Student: A tryptophan on a loop stands out at this site on a hydrogenase maturation protease from Actinomycetota. Here are the protease and an 82-residue minibinder designed against it.

Target: MTGEVLVGGIGLPWLRDLDFGTKFIERVENLPWPEGVLLEDLSYAAHRVLHRLQEIVPSKVVLVGAMPRDVDPPGTVRRYRLDLTPPPPEEVHDRLSESVGGIIDLDHTLAVVRYWQALPVDTTVIEVEPEDRAFGLGFSDPVEQAVEEVLRLVREEVGVTGVPG

Starting binder: MNERAKLRILLLFDEAIRRADPESKRRLQEDLLERVKDKGPEEVIEAIFDVVDEYNRRNPEDPPIVLSEEIIARMRAYLEEQ

Here is the predicted structure of the unmutated complex.
């Protein structure tokens, strides 16, 4: 089955706010979504993300996760169209070396997937600024409060308008 | 530092429970967290066995959580890499 739009969550389990993408997908995947929208937890090795993109061949991708930018207050939600310019090969090599043993983060996944040019032109990222990156479970208060805004933005990207969750 | 091995072992626990319903997964993760805060990777492996055994005993009507031989071997391999 080929989905038209893929909403993918990328998170680091067991690291509180950094697991936003994983837990967001888990929380919202059973809500009503339009036909052709697939919601998936992509929190695993970058090569598996690449393989999944090649199976689905989506016309649009929405990626959701926490990413510290350290310029906005915690809980800030950012939406941007992903720059698909492939990173230089030395950056990809450095990212792969850092992830020995299968640990991935959003930036690592994005670098590898951009290098292979697997993403459609219509790729959007929705990020949350984390507060708490410690070992543990559950979101900090500001990240918890961001969930509703992230859901609203995801619904907007996939063509759901004005429907309260 | 043992933090990489601990995290990798915990990810294998997540893989083992991924087919359980969301509420059961949450309870399993919370129980495991309580047992492993301030613990090293070897103790995390022990806690995983305990959590899975207790869950299966307390929830006989649920499909059991099974730690496959492959998952167990991978947990031990991460322990030995530290």
């Amino acid at each position: 089955m080929t989905g038209e739009v893929l909403v993918g969550g990328i998170g680091l389990p067991w690291l509180r706010d950094l697991d936003f993408g994983t837990k967001f997908i888990e929380r919202v995947e059973n809500l009503p979504w339009p036909e052709g929208v697939l919601l998936e937890d992509l929190s695993y090795a970058a090569h598996r993300v690449l393989h999944r993109l090649q199976e689905i061949v989506p016309s649009k991708v929405v990626l959701v996760g926490a990413m510290p930018r350290d310029v906005d207050p915690p809980g800030t939600v950012r939406r941007y169209r992903l720059d698909l310019t492939p990173p230089p090969p030395e950056e990809v090599h450095d990212r792969l070396s850092e992830s020995v043993g299968g640990i991935i983060d959003l930036d690592h996944t994005l670098a590898v997937v951009r290098y292979w040019q697997a993403l459609p032109v219509d790729t959007t990222v929705i990020e949350v600024e984390p507060e708490d990156r410690a070992f543990g479970l559950g979101f900090s208060d500001p990240v918890e409060q961001a969930v509703e805004e992230v859901l609203r933005l995801v619904r907007e990207e996939v063509g759901v308008t004005g429907v309260p969750g | 530092m043992n933090e990489r091995a601990k995290l990798r072992i915990l990810l294998l626990f997540d893989e083992a429970i991924r087919r359980a319903d969301p509420e059961s997964k949450r309870r399993l993760q919370e129980d495991l967290l309580e047992r492993v805060k301030d613990k090293g990777p070897e103790e995390v492996i022990e806690a995983i066995f305990d959590v899975v055994d207790e869950y299966n005993r307390r929830n006989p009507e649920d499909p059991p959580i099974v730690l496959s031989e492959e998952i167990i071997a991978r947990m031990r391999a991460y322990l030995e890499e530290q």

How do they meet?

Tutor: Every structure and outcome here is computed, and none is measured. The binder's first two helices lie against the target's W14, its neighbors P13 and L15, and another loop carrying F135, G136 and L137.

Student: The binder's L33, in helix 2, touches the target's W14, F135, G136 and L137. Will L33Y let it engage the target more strongly?

Tutor: Yes, more strongly, by prediction. Y33 keeps F135, G136 and L137, though not W14 in this model, and the binder's R18 gains the target's D41 and Y44. A broad aromatic ring may cover this nonpolar loop better. L33Y enters the running best.

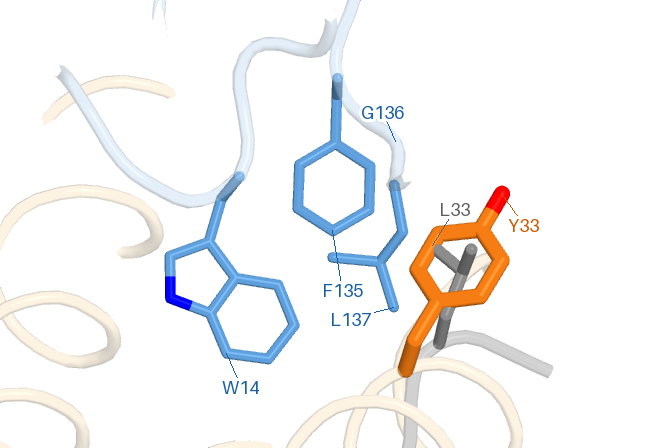
L33Y beside target W14, F135, G136 and L137, with the old side chain gray, the new one orange and target residues blue. In every panel, a dashed line is a polar contact in that particular model; only those that persist from model to model count as bonds in the text.

Student: The binder's K25 forms a salt bridge with target E26, L32 touches W14, and Y78 hydrogen-bonds to the G101 backbone. Is K25F/L32Q/Y78A a gain or a loss?

Tutor: Seemingly a large loss in predicted binding, so it is dropped. F25 rests on the target's P13, Q32 stays on W14, and A78 has no lasting contact. Losing a charge pair and putting a polar group against tryptophan could both hurt, but neither is tested alone.

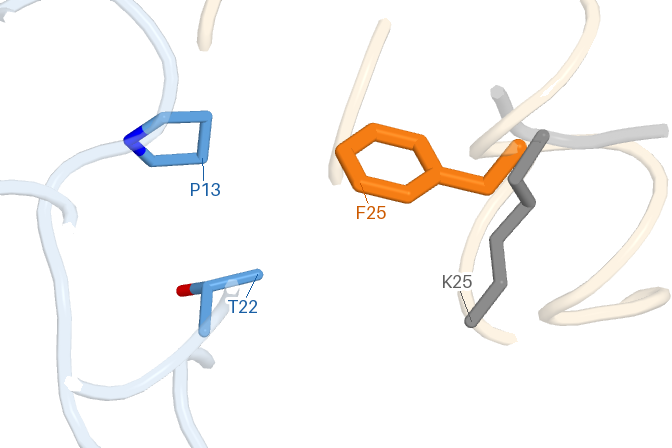
K25F near target P13 and T22, with the old binder laid onto the new pose.

Student: The binder's D14 touches target P13 and hydrogen-bonds to W14, while Q29 touches W14 and hydrogen-bonds to target K23. How would D14S/Q29S fare?

Tutor: Likely better than the running best, and both are kept. S14 preserves the P13 contact and the hydrogen bond, while S29 touches W14 without the K23 bond. Small, uncharged side chains may fit more easily around the tryptophan, though the credit belongs to the pair.

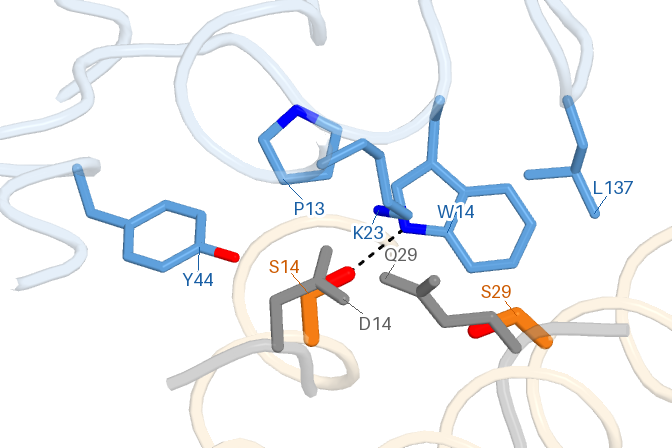
D14S/Q29S with target P13, W14, K23, Y44 and L137.

Student: K39, in a binder loop, has no persistent target contact. Will K39A make binding stronger?

Tutor: No, predicted binding is about as strong, and the running best stands. Alanine makes no contact either, so this position probably matters little to the interface.

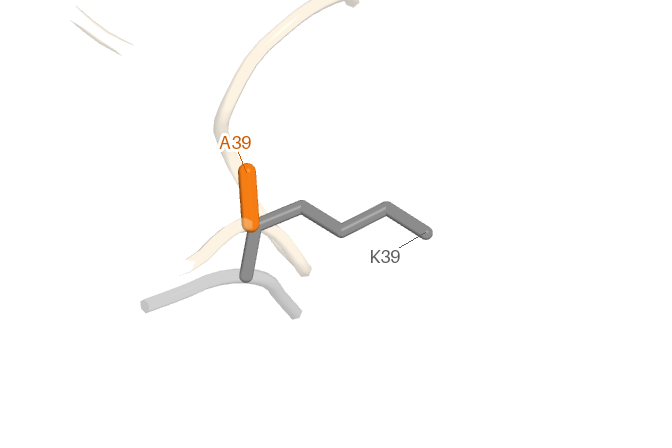
K39A, with no target residue near enough to draw.

Student: The binder's L7 touches target L15 and I103, S14 hydrogen-bonds to W14, and K25 pairs with E26. Is L7R/S14I/K25H a gain or a loss?

Tutor: Apparently a large loss, and it is rejected. The prediction cannot place this candidate reliably, so its contacts are unknown. Arginine brings charge to a greasy patch, isoleucine lacks serine's hydroxyl, and histidine is mostly uncharged. Any of these might contribute.

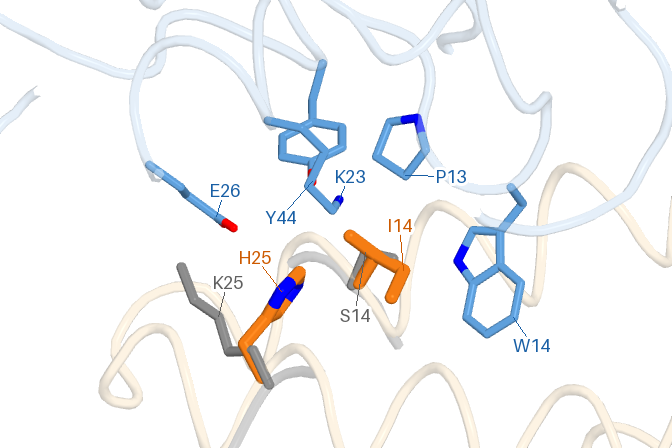
S14I/K25H laid onto the earlier design's pose, with target P13, W14, K23, E26 and Y44.

Student: L10, in binder helix 1, lies against target W14 and F135, and its backbone hydrogen-bonds to W14. How would L10W do?

Tutor: Likely far worse than the running best, so leucine stays. No dependable binding arrangement emerges. My inference is that the space by those two aromatic residues suits leucine but cannot take a bulky indole.

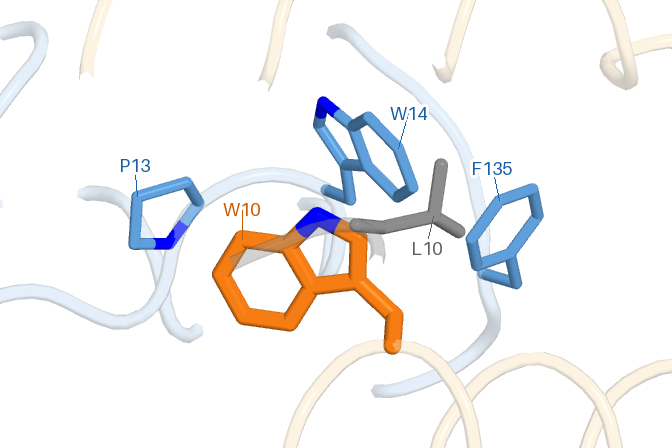
L10W with target P13, W14 and F135.

Student: The binder's L11 touches target P13 and I103, E15 grazes Y44 and R48, and K37 brushes F135. Will L11N/E15W/K37A strengthen binding?

Tutor: No, it is predicted to stay about the same, and none is kept. N11 hydrogen-bonds to the G102 backbone, W15 lies against Y44 and R48, and A37 still only brushes F135. The binder's R18 loses Y44 and R48, so gains and losses may cancel.

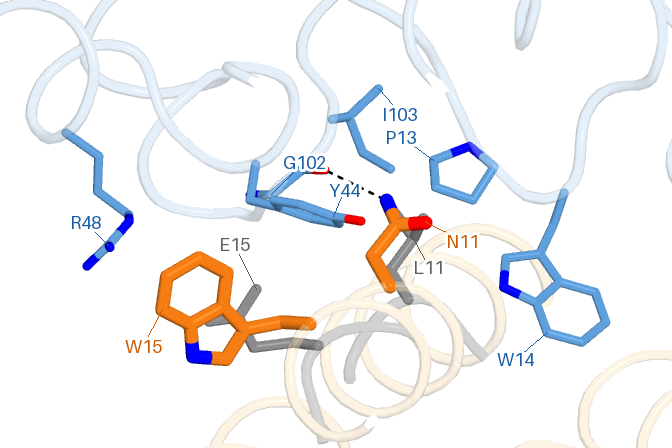
L11N/E15W with target P13, W14, Y44, R48, G102 and I103.

Student: The binder's R4 just skims target I103. Is R4K a gain or a loss?

Tutor: Seemingly neither; the prediction is a wash, and R4 stays. K4 settles against I103 while the binder's L11 loses it. Either long, positive side chain appears acceptable at this edge.

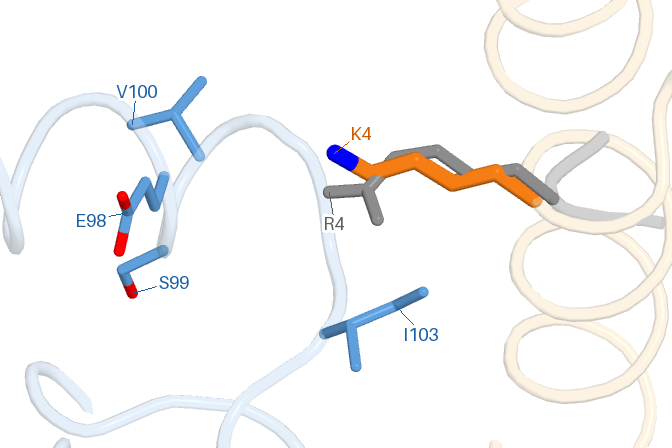
R4K with target E98, S99, V100 and I103.

Student: The binder's L7 touches target L15 and I103, L11 touches P13 and I103, and I72, in helix 4, has no stable target contact. How would L7I/L11Q/I72V compare?

Tutor: Likely better, and this becomes the running best. I7 touches L15 and now F135. Q11 keeps leucine's partners and adds a hydrogen bond to the P13 backbone, while V72 stays off the target. The binder's R8 and Y78 gain hydrogen bonds to the backbones of I103 and G102, respectively. Glutamine may suit a place where nonpolar side chains adjoin exposed backbone, but no substitution here is isolated.

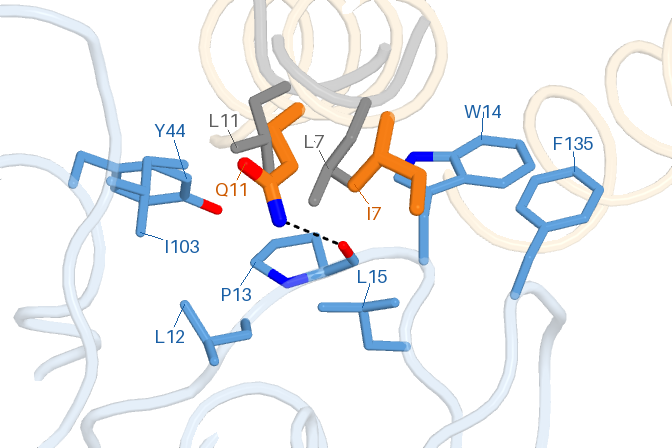
L11Q/L7I with target L12, P13, W14, L15, Y44, I103 and F135.

Student: The binder's Y78 touches target G101 and hydrogen-bonds to the G101 and G102 backbones, whereas D50 and A77 have no regular partners. Will D50E/A77T/Y78T give stronger binding?

Tutor: No, about as strong in the model, so nothing is adopted. None of the new residues holds onto the target, and the binder's R8 loses its bond to I103. The contacts do not explain why this costs so little.

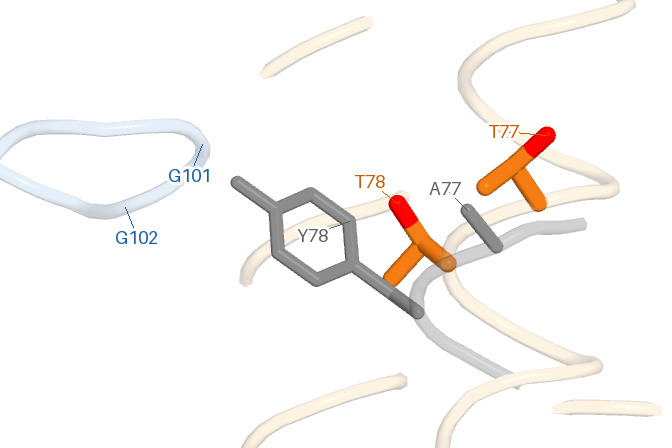
Y78T/A77T with target G101 and G102.

Student: With the binder's K39 off the target and Y78 on those glycines, is K39A/Y78T a gain or a loss?

Tutor: Seemingly a wash for predicted binding, and it is not kept. Neither new residue makes lasting contact, and the binder's R8 and Q11 both lose I103. Since K39A alone also changes little, Y78's hydrogen bonds look dispensable.

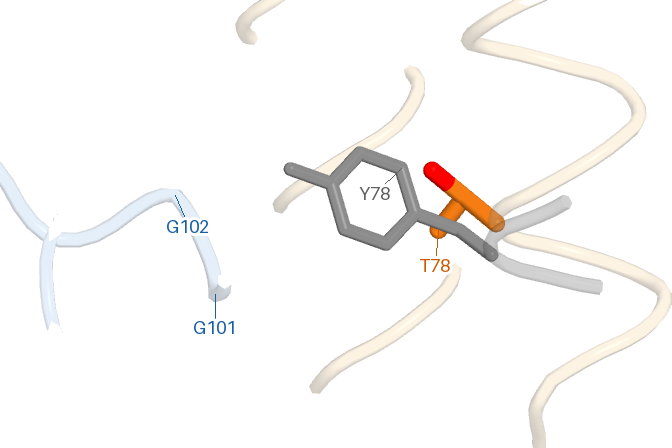
Y78T with target G101 and G102.

Student: The binder's I7 touches target L15 and F135, L10 touches W14 and F135, and L32 touches W14. How would I7M/L10M/L32F fare?

Tutor: Likely worse than the running best, which remains. All keep their partners and M7 adds W14, but the binder's K6 loses F135 and R8 loses its I103 bond. Flexible methionines or a larger ring may fit less snugly; being hydrophobic is apparently not enough.

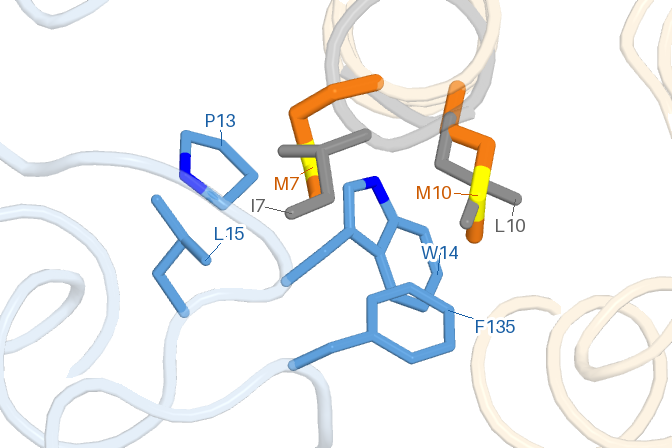
I7M/L10M with target P13, W14, L15 and F135.

Student: D50, in binder helix 3, has no consistent target contact. Will D50A improve engagement?

Tutor: No, the expected strength is about the same, and D50 stays. A50 is also off the target. The binder's R8 again loses its I103 bond, which suggests that bond contributes little.

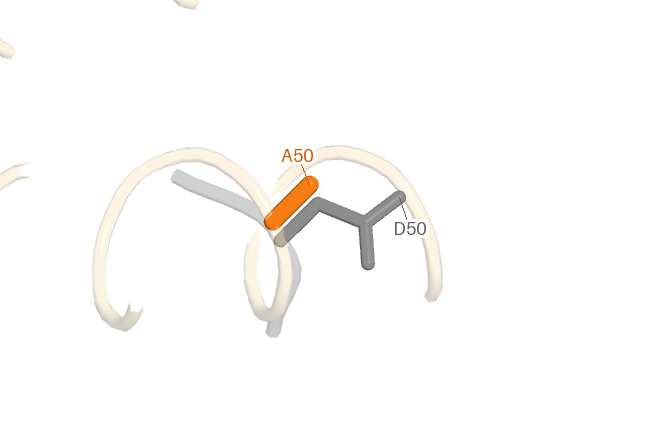
D50A, with no target residue near enough to draw.

Student: The binder's Q11 touches target P13 and I103 and hydrogen-bonds to the P13 backbone. Its E15 touches Y44 and forms a salt bridge with R48. Is Q11M/E15M a gain or a loss?

Tutor: Seemingly a large predicted loss, and it is discarded. M11 touches L12 and P13 without the hydrogen bond, and M15 only grazes S99 and I104. The binder's K25 also loses its salt bridge with E26. Earlier candidates tolerate leucine at 11 and tryptophan at 15, so polarity is not essential at either alone. Losing these polar links together may shift the binder.

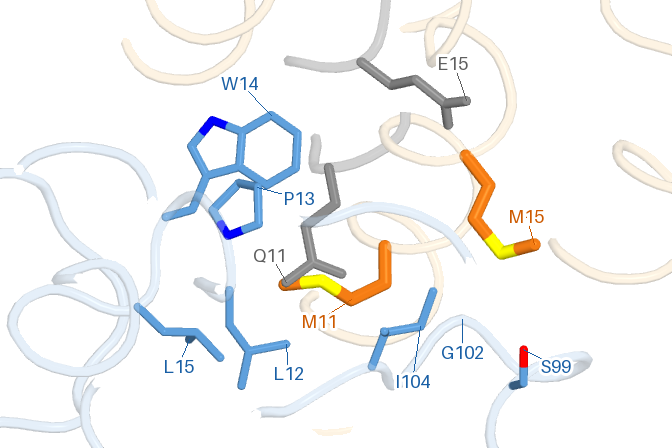
Q11M/E15M with target L12, P13, W14, L15, S99, G102 and I104.

Student: The binder's E23 and R26, in helix 2, make no sustained target contact. How would E23A/R26Q do?

Tutor: Likely on par with the running best, so neither is kept. Both positions stay clear of the target. The binder's S29 gains L137, with no evident benefit.

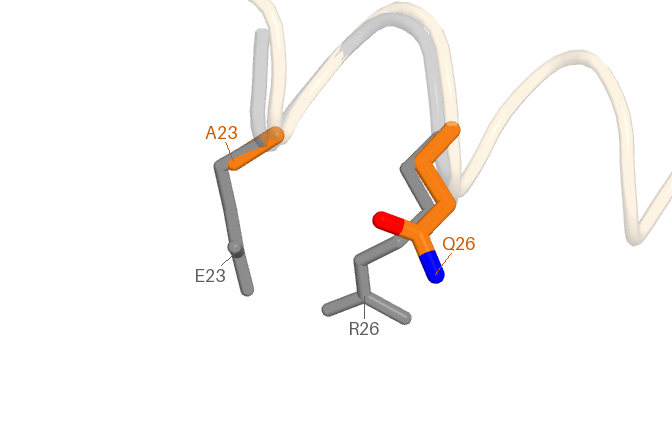
R26Q/E23A, with no target residue near enough to draw.

Student: Will E23A alone, at that same non-contacting binder position, strengthen binding?

Tutor: No, it is predicted to be about as strong, and it is left out. A23 finds no partner, so this charge probably has little role in recognition.

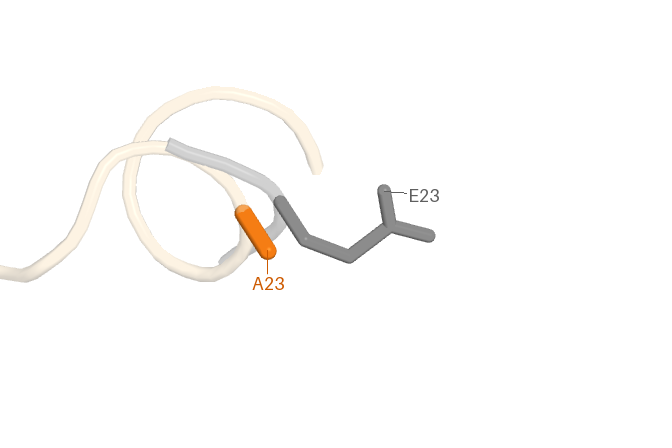
E23A, with no target residue near enough to draw.

Student: Which design is best overall?

Tutor: The one carrying L7I/L11Q/D14S/Q29S/L33Y/I72V. It is predicted to bind far better than the start, with a confidently modelled interface.

Final binder: MNERAKIRILQLFSEAIRRADPESKRRLSEDLYERVKDKGPEEVIEAIFDVVDEYNRRNPEDPPIVLSEEIVARMRAYLEEQ

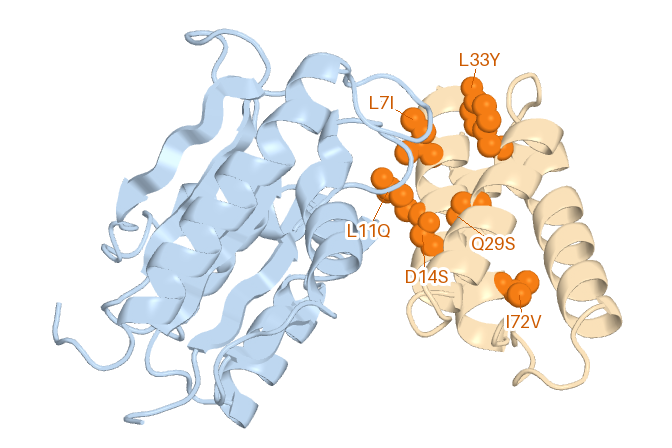
The whole final complex, with the target pale blue, the binder pale orange and side chains that differ from the start as orange spheres.

Student: What does this target want from a binder?

Tutor: The predictions favor a close fit around the target's W14 and F135. On the binder, that means aliphatic side chains at 7, 10 and 32, F13 against the tryptophan, and tyrosine at 33, the one gain traced to a single substitution. Serines at 14 and 29 are favored as a pair, and glutamine at 11, reaching the P13 backbone, comes with another favored group.

At the rim, the best design pairs its K25 with target E26 and its E15 with target R48. Every candidate that replaces K25 or loses its salt bridge is predicted to do far worse, though always alongside other changes. Binder positions 4, 23, 26, 39, 50 and 78 look tolerant.

The predictions argue against tryptophan at binder position 10 and against methionines at 11 and 15 together. Less directly, they discourage charge at 7, isoleucine at 14, and trading the aliphatic core for longer or bulkier side chains.